# Interface mutations in a nanobody designed against PdeM

The target is PdeM, a ligase-associated DNA damage response endonuclease from Rhodospirillales; the sequence used may represent a single domain. The site comprises a helical stretch rich in alanine and arginine, together with neighbouring loop and strand residues.

Target sequence: MNPAPFHIAGERVMLDPAGVLYWPAAKLLAVADLHLEKGSASARRGALVPPWDSRMTLDRLVQRVGFWRPDIVVALGDSFHDRDGPARLPTAEADRLRRIAAAARLFWVLGNHDPVPPAGLPGEHGETFQLGPLAFRHESHGRRPLPRDEAERAEICGHHHPKAKITTRGGTISRPCFVADAGRMIMPAFGAYTGGLDVLHPAISGLFPRGGRAFLLGSERLFSFGLAEIRAASS

The binder is a 114-residue nanobody (VHH) with this starting sequence: DVQLQESGGGLVQAGGSLRLSCAASGSIDDFIAVGWWRQAPGKEREFVARIKPSGRSYLADSVKGRFTISIDSAENTLALQMNRLKPEDTAVYYCFAVGDDLYWGQGTQVTVSS

The predicted pose of the binder on its target:
């Protein structure tokens, strides 16, 4: 794993090929779009165990928390699936969250339709986590205006599940990515294996009217391209 | 397997102080973090304080300014100094340690009378 540095609002952050962001000055780890489900219970009943299973997602998160050893962990919305109403998170998943919360302050950023985490699970919650010049929210204020702290100089968001296409010798590949400029970053989805939006889609590109960069997730490193380069290659 | 043993609980009047200790079977400096959670009757277990081997600590807002957490490396113990105690601090206090897993002590009762 070879994380890449990026500067936003005068702050140095580390982009992790696993799809998390680490902010060394704050010892803060951010992760977007966990999509926790009842997939682990389905595996025990003989159903197929897909790679996007909630237990596997939380095992991956625990590994990155162990690597970065943050003091704060922020989940940027779409963390819980409320499809099964009264169902509790399975014990194994809850234990993984308790382990993270024992090692770090856990904060659940909630979007406009996110449920509050189930009773008995650790962590705080709110619409925005603000620390110094950085605001952590589910959806960019550029798409859904919200009151902003006067200290805010940049925002870190999820929601859009950004992907970018690049051409290689073996053909065109599409990878999850960070997309960012000097004042805004949209993180890749951590738990979702369904679609996502290409960074050239108006819902994403409209948030970066003066351009920006995409950082595509490789297995051991990130690959960086300007949005203008990506747009030119797609013509 | 990690063994954690709390001590120092008891009955105290509001405004008083108590000092909790937690002894660990392994070196405290080898854990990612050690700390305290508490559980009041009829309530969910709640975070109190955490300290890392680096000395960095974090306390819940409800106890910030009143409680202090520390590691005594020579005695291999974790301590929680609780000052200006309030009746709402009444709970069973659990020591925890984070290593390859999350380990808990058996708990010690703290009762704050008005």

Residues are numbered sequentially along each chain, not by an antibody scheme. All structures are computed, and every effect on binding is a prediction drawn from them, not a measurement. Each design is built from and compared with the best one so far, called the parent.

## CDR3 and CDR2 against the helix

Design 1 introduces L102T in CDR3 of the starting nanobody, where the leucine rests against target R98 and R99. In summary, the mutation is predicted to be a large setback. No reliable bound arrangement emerges. Threonine is shorter and more polar than leucine, and probably covers the nonpolar stems of the arginines less well.

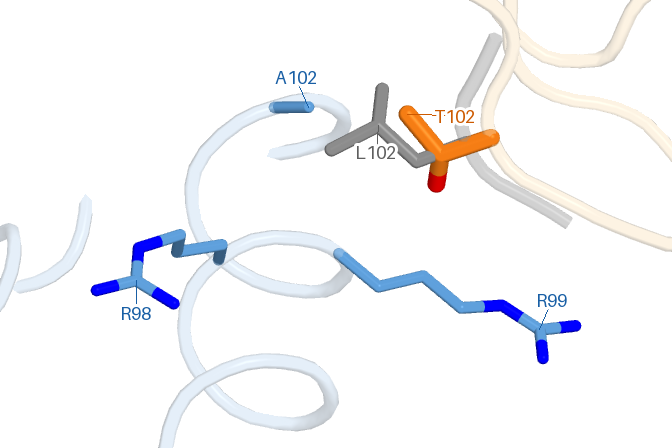
L102T is overlaid on the parent's pose near target R98, R99 and A102, with the old side chain gray, the new one orange and target residues blue. In every panel, a dashed line is a polar contact in that particular model; the discussion ignores those that don't recur across predictions.

Design 2 makes R50V in CDR2. The arginine hydrogen-bonds to the backbone of target A102 and lies across target A102, A103 and A104. Predicted binding moves sharply downward. The variant cannot be placed with confidence, plausibly because valine has neither the reach nor the hydrogen-bonding guanidinium group of arginine.

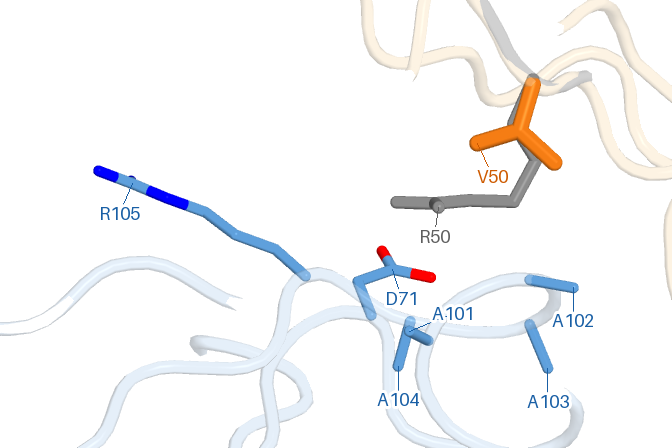
R50V is overlaid on the parent's pose beside target D71 and A101 through R105.

Design 3 combines F96H and V98T in CDR3, where both original residues contact target A102. For binding to the target, the pair is computed to be very harmful. The model settles on no clear complex. Added polarity beside an alanine methyl group may be unfavorable, but the effect cannot be assigned to either mutation.

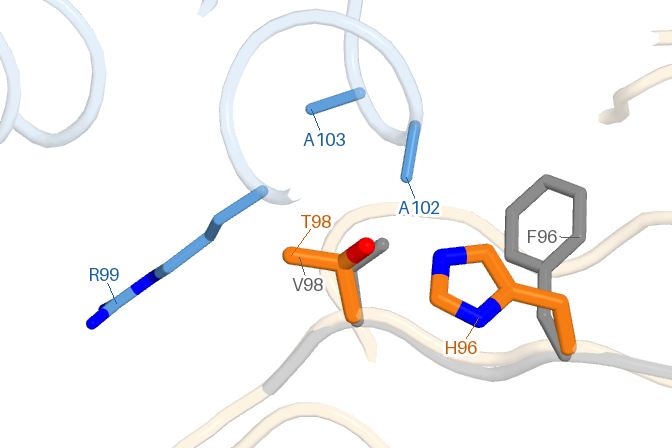
F96H and V98T are overlaid on the parent's pose near target R99, A102 and A103.

Design 4 makes R50I, replacing the arginine that spans target A102 to A104 and bonds to the backbone there. With isoleucine swapped in, the nanobody is expected to be a much weaker binder. Its position on the target is uncertain. Isoleucine offers more nonpolar surface than valine, so the result suggests that such surface cannot stand in for the arginine.

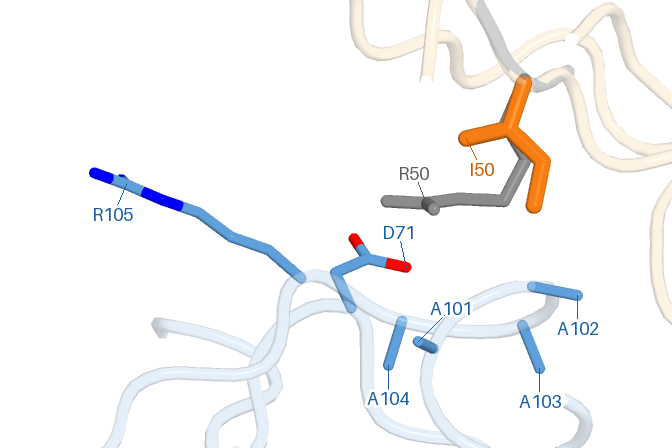
R50I is superimposed on the parent's pose with target D71 and A101 through R105.

## CDR1 and the neighbouring loop contacts

Design 5 pairs I32R in CDR1 with R56E in CDR2. Binder I32 only grazes target R69 and A103, while binder R56 forms a salt bridge with target D71 and lies against the like-charged target K27. Carrying both mutations, the binder is predicted to attach far less firmly. No dependable complex is obtained. Glutamate might suit target K27 yet repel target D71, and the new arginine might repel target R69, but these effects are not separated.

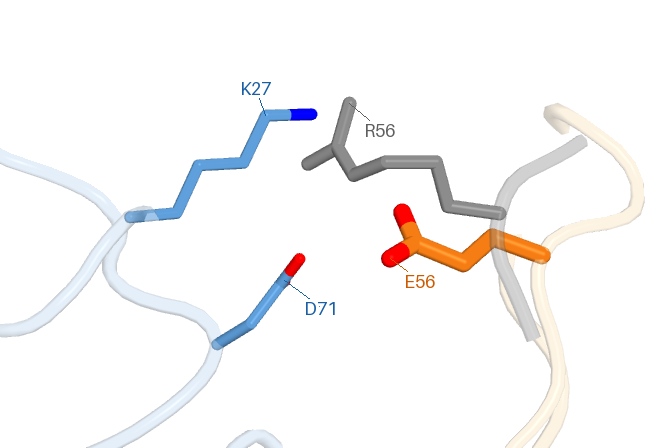
R56E is shown with target K27 and D71.

Design 6 introduces A33Y in CDR1, where the alanine makes marginal contact with target A102 and A103. The prediction amounts to a major setback. The binding geometry is unresolved, though a tyrosine ring may simply be too large for the space beside the helix.

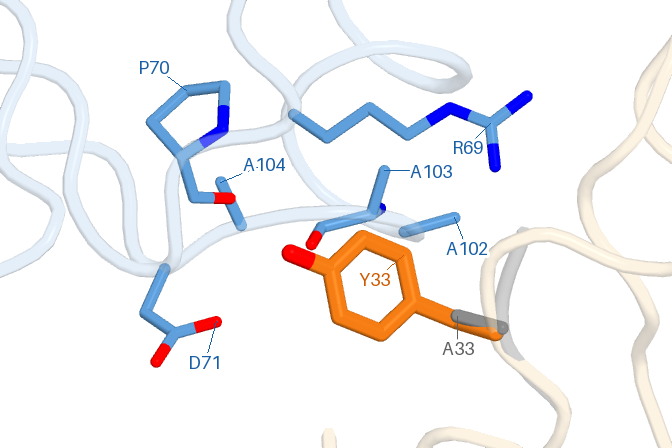
A33Y is overlaid on the parent's pose near target R69 to D71 and A102 to A104.

Design 7 places D101P and L102P in CDR3. Binder D101 brushes target R99, and binder L102 leans on target R98 and R99. The computed direction for binding is steeply downward. No convincing pose results. Consecutive prolines restrict the backbone and could reshape the loop, although loss of the leucine may be sufficient, as design 1 suggests.

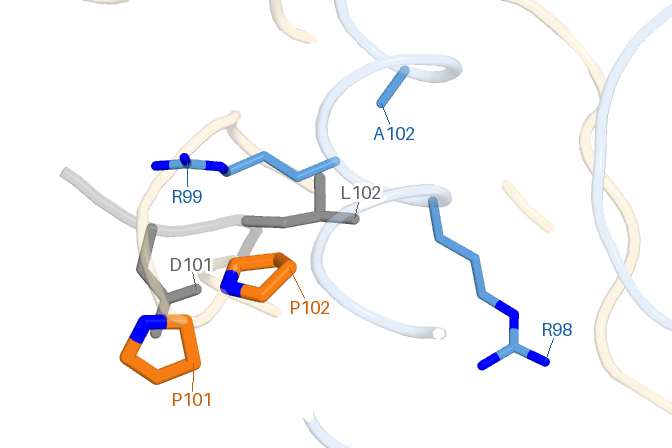
D101P and L102P are shown with target R98, R99 and A102.

Design 8 makes K52R in CDR2. The lysine forms a salt bridge with target D71 and hydrogen-bonds to the backbone of target P70 and A103. For modelled binding, the exchange is very harmful. The variant has no well-defined placement despite retaining the charge, which suggests that the compact ammonium group fits where a broad guanidinium does not.

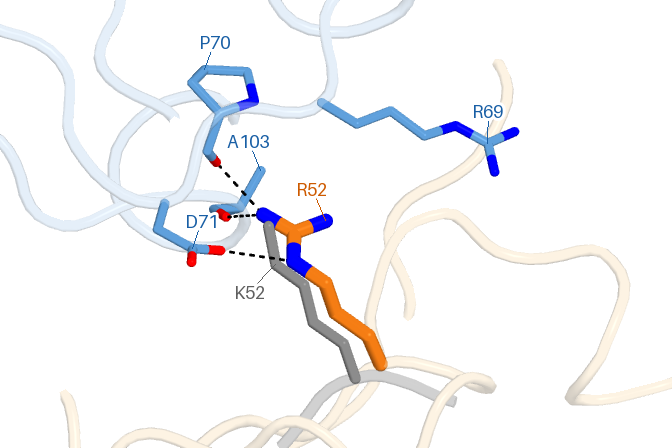
K52R is shown with target R69, P70, D71 and A103.

Design 9 introduces R50M at the binder position that covers target A102 to A104 and donates a hydrogen bond to the backbone. Swapping in methionine gives a far weaker predicted binder, and the starting sequence remains the parent. The complex is again uncertain. Methionine is long and flexible but has no side-chain donor, so length alone appears insufficient.

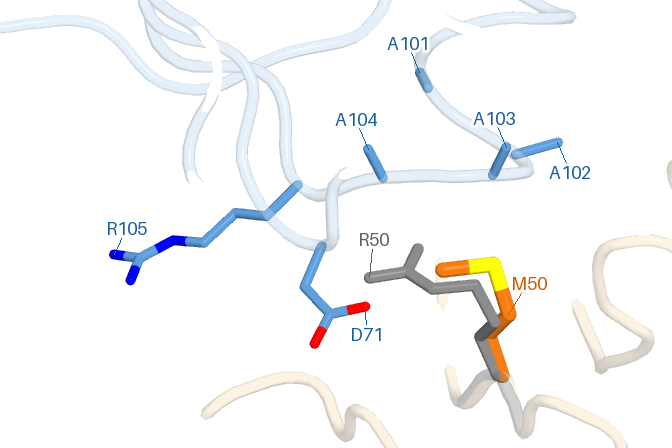
R50M is laid onto the parent's pose beside target D71 and A101 through R105.

## The rim and centre of the interface

Design 10 combines S54D in CDR2 with G99E in CDR3. Binder S54 has no persistent target contact, and binder G99 only skims target R99. Taken together, the mutations are a predicted improvement, and this design becomes the parent.

Binder D54 still has no steady partner. The backbone of binder E99 now hydrogen-bonds to target R99, while the corresponding bond from binder D100 is lost, and binder A33 and V98 both settle against target A103. Added negative charge may complement this arginine-rich site, and replacing glycine may steady CDR3, but neither mutation is tested alone.

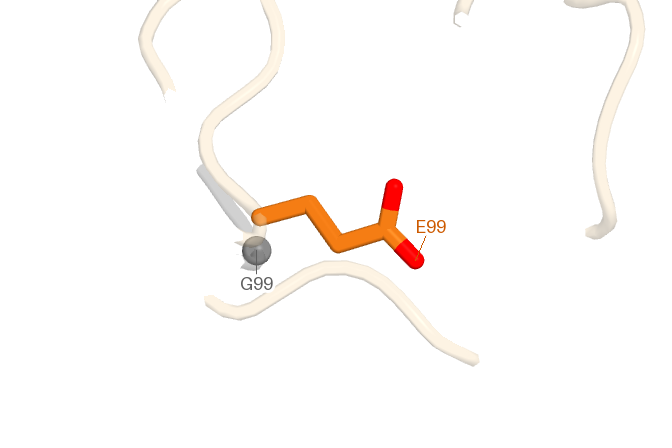
G99E is shown in close-up, with no target residue near enough to be drawn.

Design 11 adds R50S and D100H to the new parent. Here binder R50 bonds to the backbone of target A101 and A102 and rests on target A103 and A104, while binder D100 lightly touches target R99. Predicted binding falls steeply. No trustworthy arrangement is found. Loss of the arginine is a likely cause, given the earlier substitutions, though the histidine may contribute.

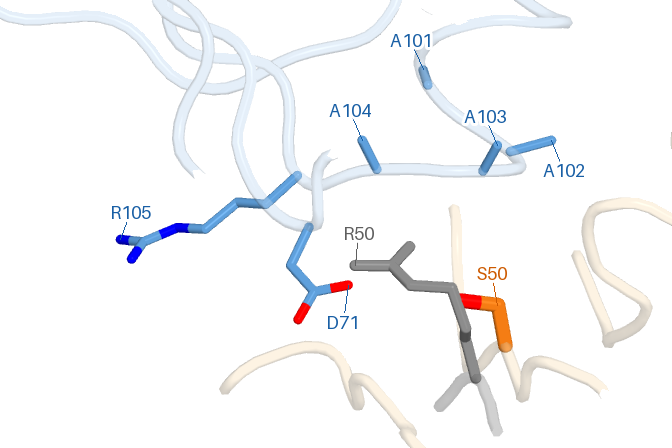
R50S is shown with target D71 and A101 through R105.

Design 12 makes R50K alone, exchanging the arginine that engages target A101 to A104 for another basic residue. The mutation is expected to be severely harmful to binding. The model cannot seat this variant reliably either. Positive charge is apparently not enough, and the flat guanidinium probably provides a combination of packing and backbone hydrogen bonding that lysine cannot reproduce.

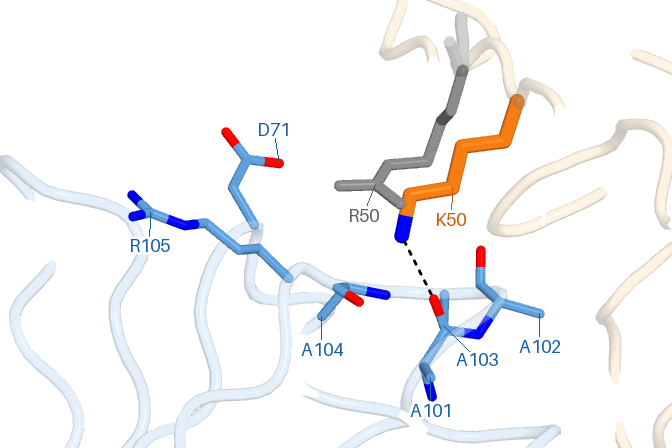
R50K is shown beside target D71 and A101 through R105.

## CDR2 beside the target strands

Design 13 introduces R56K, replacing the arginine that pairs with target D71 and lies against target K27. Carrying lysine, the binder is predicted to attach less firmly, and the mutation is not kept.

Binder K56 retains the salt bridge and stays near the positive charge of target K27, but no longer packs against that residue. Elsewhere, binder W37 gains contact with target P122, and binder K52 loses its hydrogen bond to the backbone of target P70. One interpretation is that lysine keeps the repulsion from target K27 without the packing that offsets it.

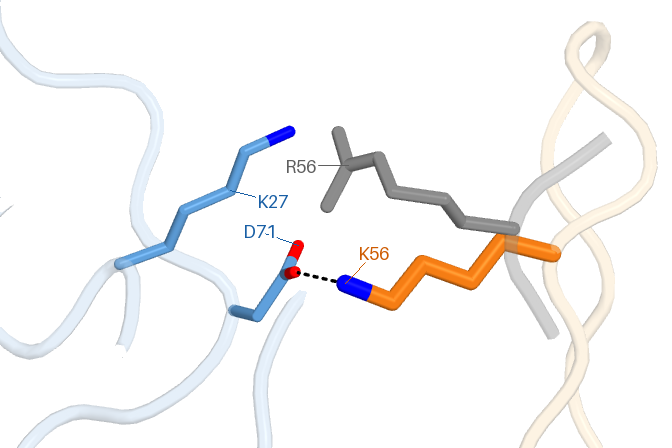
R56K is shown with target K27 and D71.

Design 14 makes Y58W in CDR2, where the tyrosine both hydrogen-bonds to and rests against target R105. With tryptophan swapped in, the nanobody is a stronger predicted binder and becomes the parent.

Binder W58 lies against target D71 instead of target R105, and binder K52 gives up its bond to the backbone of target P70. The larger ring may shelter the salt bridges around target D71 from solvent. Because hydrogen bonds are lost, however, the contacts alone do not clearly explain the gain.

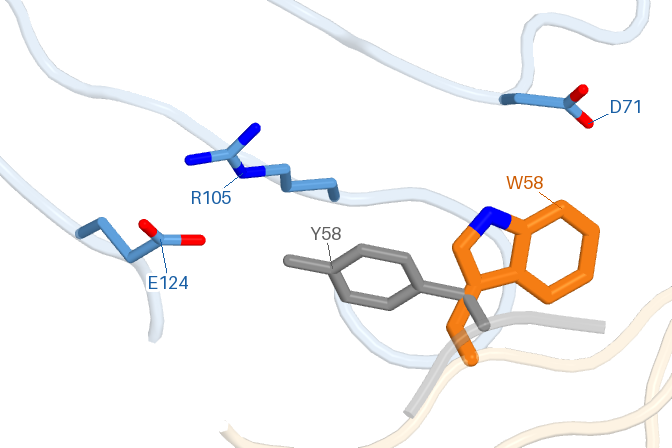
Y58W is shown with target D71, R105 and E124.

## The base of CDR3

Design 15 introduces F96T, replacing a phenylalanine that sits against target A102. With this mutation, the binder is expected to attach more firmly, and the change is kept.

Binder T96 makes no lasting target contact itself. In the binder framework, however, W37 gains packing with target A101 and A102, and E44 with target G120. Removing the bulky ring may let the framework approach the target more closely. The result also suggests that losing the phenylalanine does not by itself explain design 3.

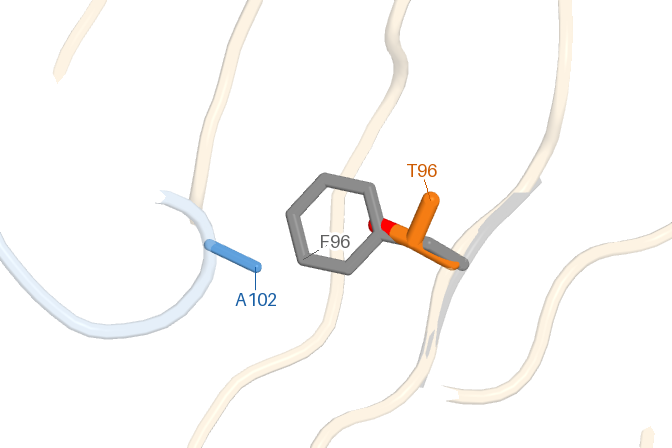
F96T is shown with target A102.

## The whole interface

The best design overall is design 15, which carries S54D, Y58W, F96T and G99E. It is predicted to bind far better than the starting nanobody, and its interface is modelled with confidence.

Final sequence: DVQLQESGGGLVQAGGSLRLSCAASGSIDDFIAVGWWRQAPGKEREFVARIKPDGRSWLADSVKGRFTISIDSAENTLALQMNRLKPEDTAVYYCTAVEDDLYWGQGTQVTVSS

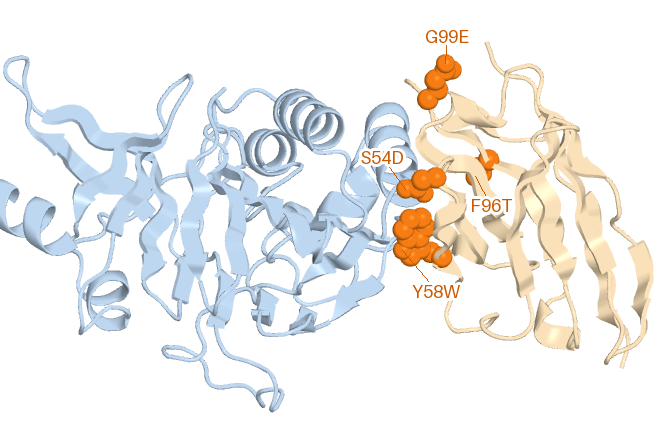
The final complex is shown with the target in pale blue, the binder in pale orange and the side chains that differ from the start as orange spheres.

The predictions favor a binder that recognizes exposed target backbone and target D71 through particular basic side chains in CDR2. Binder R50 bonds to the backbone of target A101, A102 and A104. Binder K52 links target D71 with the backbone of target A103, and binder R56 pairs with target D71 while resting on target K27. Tryptophan is preferred to tyrosine at binder position 58, alongside the same aspartate.

Around the helix, the models favor close nonpolar packing. Binder A33, W37 and V98 cover the target alanines, and binder L102 lies along target R98 and R99. Threonine is preferred to phenylalanine at binder position 96, apparently leaving room for binder W37. The acidic binder residues D54 and E99 are favored as a pair, and in the final model the backbones of binder E99 and D100 both bond to target R99.

The predictions argue against replacing binder R50, interchanging lysine and arginine at binder positions 52 or 56, putting a bulky ring at binder position 33, or shortening binder L102 to threonine. They also disfavor F96H with V98T, I32R with R56E, and D101P with L102P, although those mutations are assessed only in pairs. At this site, side-chain shape and hydrogen-bond geometry appear to matter even when charge is preserved.